# A minibinder against 4-oxalocrotonate tautomerase

The binder covers a mixed surface on 4-oxalocrotonate tautomerase from Myxococcaceae: one face of a helix, the edge of a β-sheet and several loops, including the C-terminal tail. All structures and binding outcomes here are computed, not measured.

Target sequence: MPYVKVEVTKDGVTREQKAALVQGVTALLQQVLNKDPSLTFVTIDEVDTDNWGVGGELVSDLRRKKAAAPAPSPAPIIGPSVLADTTGELPALLDCIATYLDGLYFADVERLARVFHPRARYFSTAEGSLKELDMPTYFDVVRGRVPASASQQPRYDRLLSVDLAGPHTALVKLECALSPRHFTDYLSLVKEQGQWRIISKVFEVRQLPPT

Starting binder, 94 residues: RKIVFRLLLKGVPPSDNDPRREELFLGDFIVTFSLPWPESEAEFERARAEVEATFERLIRLNRNSAEMVRQLREARERARAEVEAAWRETLAAQ

At the start, the binder's first helix lies against target L90, P91, L94 and D95. Its second strand runs beside target L159 to V162, and a long loop reaches target Y156, R158 and the tail. Each step makes replacements in the incumbent, the best binder so far, and is compared with it.

## The binder's strands and neighbouring loops

If L8->F goes into the binder, is the complex more or less stable? About equally stable, in the prediction. Neither leucine nor the larger phenylalanine keeps hold of the target from this first-strand position. The starting design remains the incumbent.

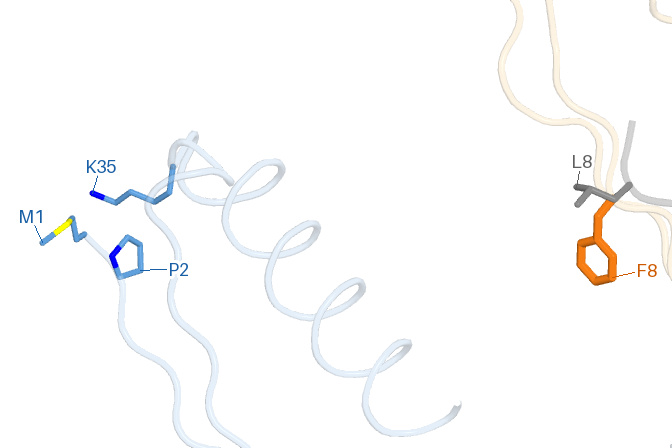
L8->F near target M1, P2 and K35, with the old side chain gray, the new one orange and target residues blue. Here and below, any dashes link polar atoms that lie close in one sampled model; the text counts only contacts that most of the models share.

Is binding enhanced by T32->F? No, predicted binding is essentially unaltered. On the second strand, threonine only grazes target V162, while phenylalanine forms a backbone hydrogen bond with it. That bond does not involve the ring, and the replacement is dropped.

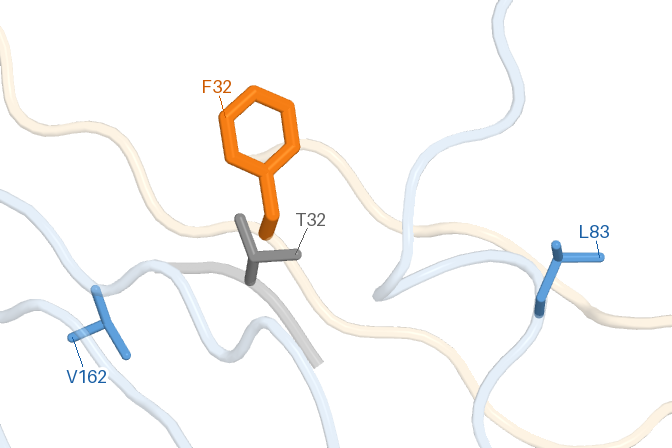
T32->F beside target L83 and V162.

Is complex formation favoured or disfavoured by I30->N with N64->S? Strongly favoured, as modelled. Binder residue 30 already pairs its backbone with target V162, and as asparagine it also bonds to L160 and S161. Binder loop residue 64 trades a hydrogen bond to the target's R155 backbone for one to D157, and settles against Y156. Fuller strand pairing and a better seated loop may both help, but their shares cannot be separated. Both replacements enter the incumbent.

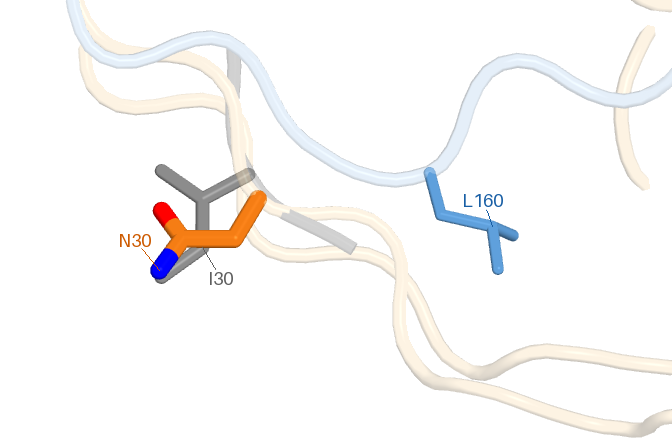
I30->N beside target L160.

Would the binder bind better or worse after F25->W? Neither, it is expected to be similar. This loop position loses its backbone hydrogen bond to target R158, and the larger ring finds no lasting partner, though binder M68 now meets R158. The incumbent keeps phenylalanine.

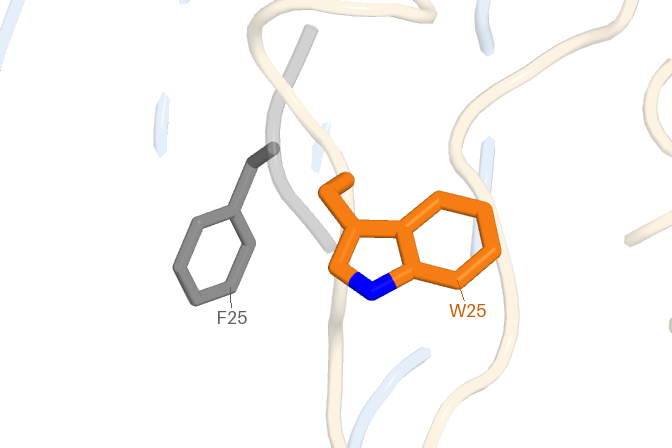
F25->W, with the old binder laid onto the new pose.

## The target's helical face

Is binding preserved with F29->L and T54->I? Preserved and improved, by prediction. In the binder's first helix, threonine touches target L90, whereas isoleucine reaches P91 too, a plausible gain from matching a nonpolar side chain to a nonpolar patch. On the strand, binder residue 29 keeps target L159 but lets go of L160. Neither replacement is tested alone, and both are carried forward.

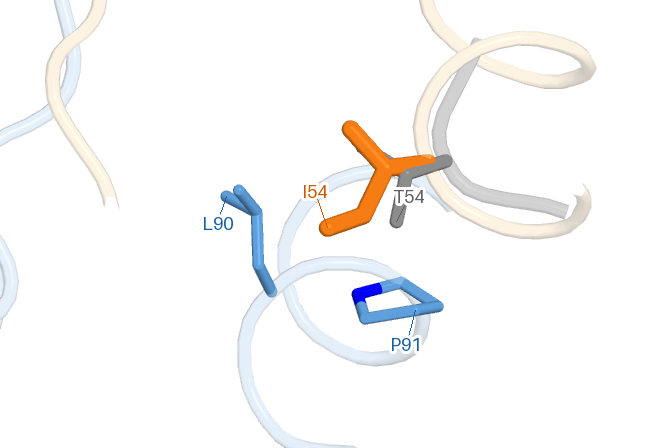
T54->I against target L90 and P91.

What is the verdict on D28->H with R57->T? Highly detrimental to predicted binding. Binder R57 lies along target P91 and L94, hydrogen-bonds to the P91 backbone and forms a salt bridge with D95. Short, uncharged threonine retains only the L94 contact. Binder loop residue 28 merely brushes target L160 either way, so losing arginine is the likelier cause. The incumbent stands.

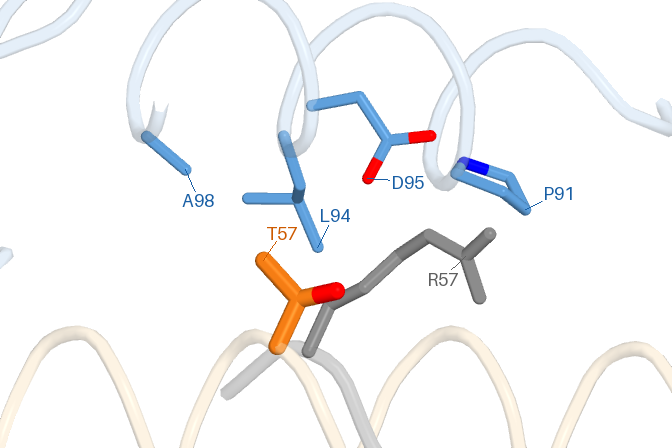
R57->T facing target P91, L94, D95 and A98.

## Target loops and the adjoining helix

If D18->S and D28->E go into the binder's long loop, is the complex more or less stable? Its computed stability is about the same. Serine gives up the aspartate's hydrogen bond to target Y156, which thus appears dispensable, and glutamate only skims target L159 and L160. Neither is kept.

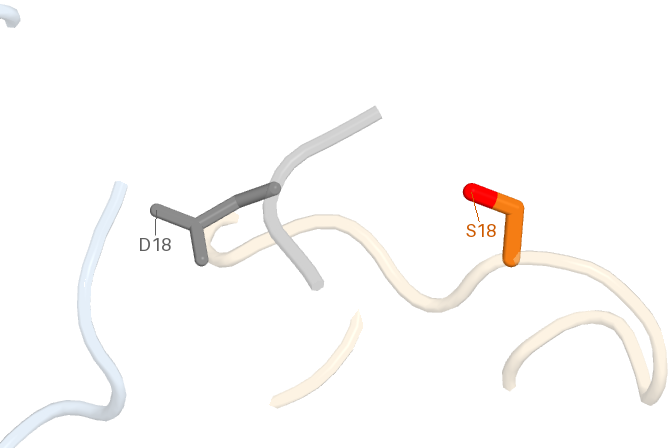
D18->S, with the old binder superimposed on the new pose.

Is binding enhanced by P36->S? No, it is essentially unaltered in the model. Proline, on the second strand, scarcely reaches target T87, while serine hydrogen-bonds to it through both backbone and side chain. Lost contacts with target Y156, L208 and T211 may offset this. Proline stays.

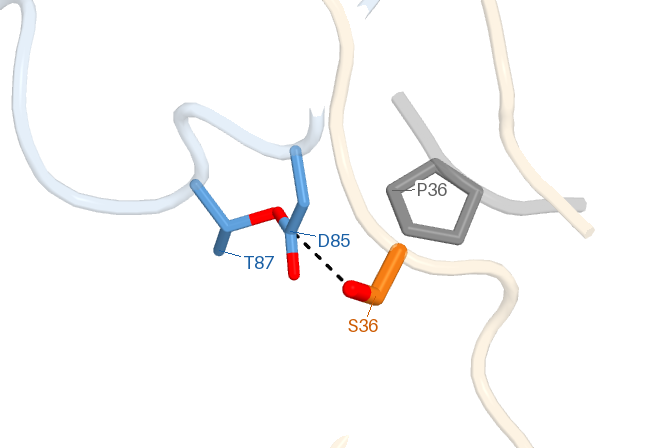
P36->S near target D85 and T87.

Is complex formation favoured or disfavoured by I54->T with M68->A? Disfavoured, the prediction says. Threonine keeps target L90 but loses P91, and alanine in the binder's second helix lacks methionine's contact with target R158. This fits a preference for a nonpolar residue 54, although the loss of methionine may also matter. The pair is set aside.

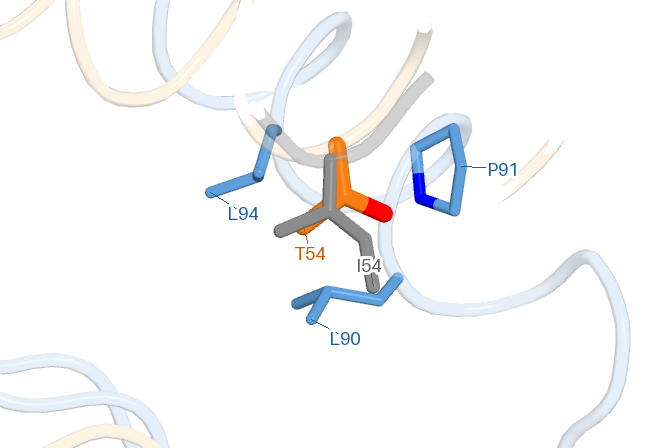
I54->T beside target L90, P91 and L94.

Would the binder bind better or worse after I54->V and R60->K? Neither, predicted binding is similar. Valine still covers target L90 and P91, suggesting that a smaller nonpolar side chain suffices. Farther along the binder helix, lysine loses the arginine's salt bridge to target D95 and only grazes A98, apparently at little cost. The incumbent is unchanged.

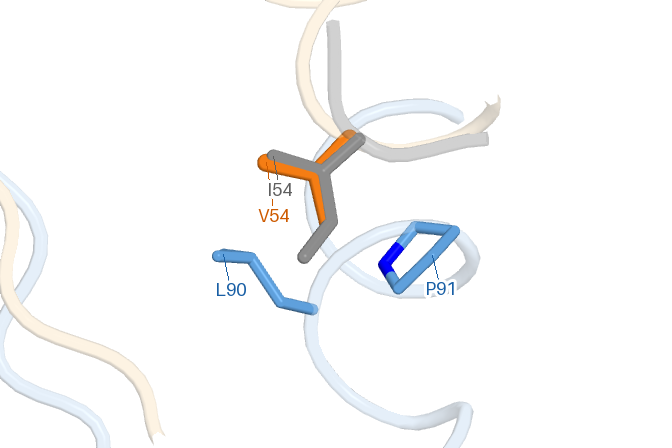
I54->V against target L90 and P91.

## The target's tail and the interface rim

Is binding preserved with V12->W and R20->Y, both in the long loop? Yes, essentially preserved, as computed. Tyrosine retains the arginine's contacts with target L208, P209 and T211, adding Y156 and a hydrogen bond to the P209 backbone. With tryptophan, binder residue 12 loses its backbone bond to target R158. Gain and loss may cancel, and neither replacement is adopted.

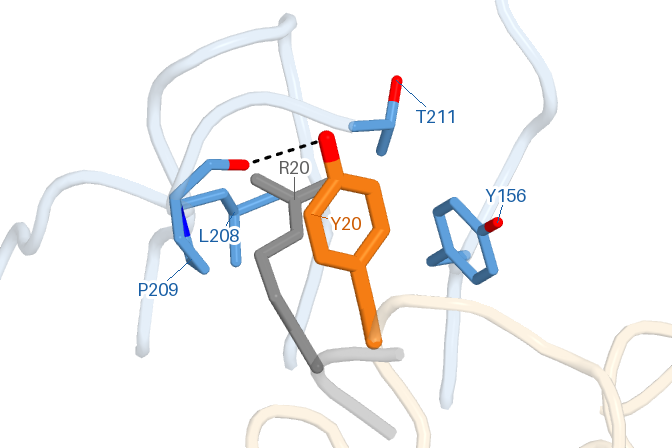
R20->Y among target Y156, L208, P209 and T211, with the old binder laid onto the new pose.

What is the verdict on K2->Y with E23->Q? Neutral, by prediction. Binder residue 2, on the first strand, has no lasting target contact in either form. In the loop, glutamine loses the glutamate's backbone bond to target R206 and its contact with P209, so these seem to matter little. The incumbent holds.

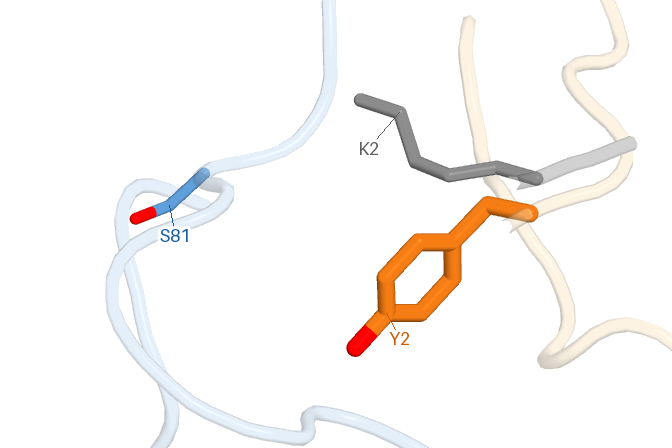
K2->Y near target S81.

## Around target G88, Y156 and R158

If E50->Y and N62->F go into the binder's first helix, is the complex more or less stable? Much less stable, as modelled. Glutamate rests on target T87 and hydrogen-bonds to the G88 backbone, whereas tyrosine just leans on G88. Phenylalanine exchanges the asparagine's hydrogen bond to target R158 for packing against R158 and L159. Either swap of a polar bond for aromatic bulk could be responsible, and both are discarded.

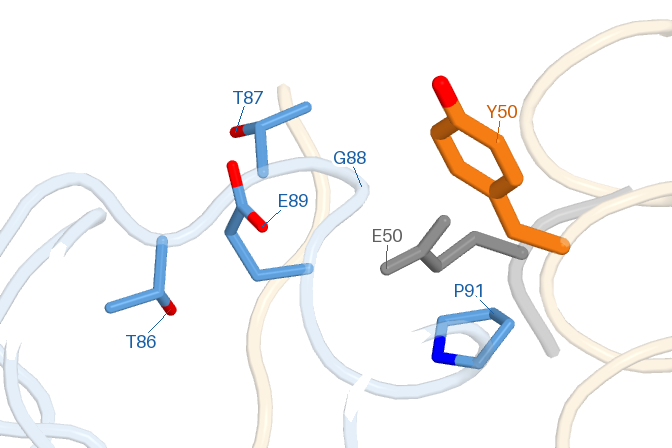
E50->Y beside target T86, T87, G88, E89 and P91.

Is binding enhanced by P14->S? No, the model leaves it essentially unaltered. Proline in the long loop rests against target Y156, and serine does not. Binder D16 and D18 also release Y156, while new contacts, such as binder F25 with target L208, may compensate. Proline is retained.

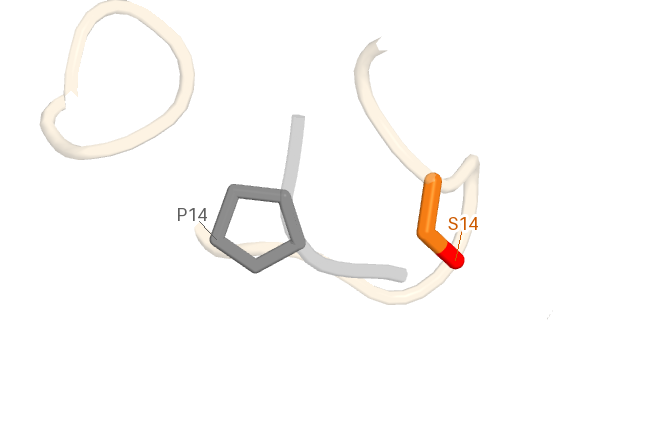
P14->S, with the old binder superimposed on the new pose.

Is complex formation favoured or disfavoured by N30->V with E50->Y? Strongly disfavoured, in the prediction. Valine keeps the backbone pairing with target L160 and adds V162, so the strand looks intact. Tyrosine touches target T87 but again lacks the bond to G88. Two large setbacks now share E50->Y, which implicates it without isolating it. Neither replacement is kept.

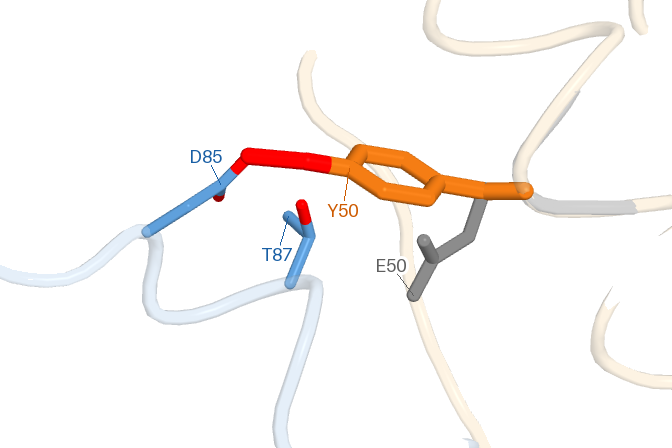
E50->Y near target D85 and T87, with the old binder laid onto the new pose.

Would the binder bind better or worse after V12->A? Better, as predicted. Both residues make the same backbone hydrogen bond to target R158, so the local contact does not explain the gain. Elsewhere, binder R20 gains bonds to the backbone of target P210 and T211, and binder R21 to target Y156, while some other loop contacts lapse. The smaller side chain may let the loop settle differently. Alanine joins the incumbent.

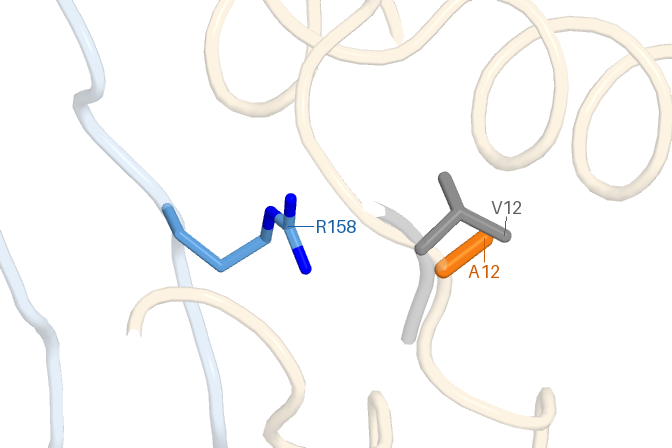
V12->A beside target R158.

## The whole interface

The best design carries V12->A, F29->L, I30->N, T54->I and N64->S. It is predicted to bind far better than the start, and its interface is modelled with confidence.

Final sequence: RKIVFRLLLKGAPPSDNDPRREELFLGDLNVTFSLPWPESEAEFERARAEVEAIFERLIRLNRSSAEMVRQLREARERARAEVEAAWRETLAAQ

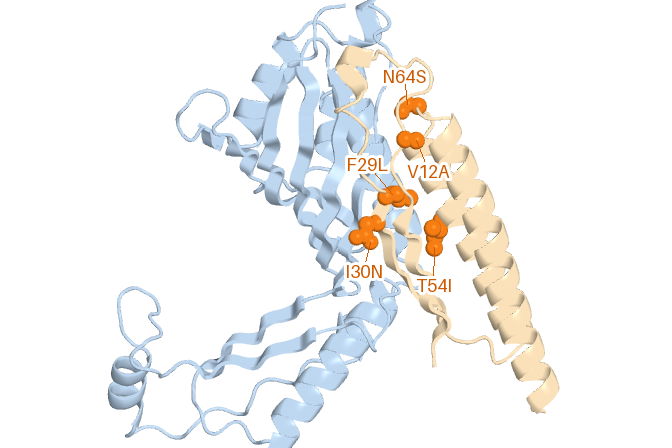
The final complex, with the target pale blue, the binder pale orange and side chains that differ from the start as orange spheres.

Against the target's helix, the predictions favour nonpolar cover for L90, P91 and L94, supplied by isoleucine or valine at binder position 54 alongside F33, L58 and L61. They also favour keeping two polar binder residues beside this patch: R57, which reaches target D95, and E50, which bonds to the target's G88 backbone.

At the sheet edge, the favoured design pairs the backbone of binder N30 with target L160 and V162, flanked by nonpolar binder L29 and V31. Near target Y156 and R158, it has small side chains at binder positions 12 and 64 and an aromatic one at 25. Among the adopted replacements, only V12->A shows its benefit alone.

The predictions argue against threonine at binder positions 54 and 57, tyrosine at 50 and possibly phenylalanine at 62, though each warning comes from paired replacements. Adding aromatic bulk at binder positions 2, 8, 12, 20, 25 or 32 brings no predicted gain in the variants tried.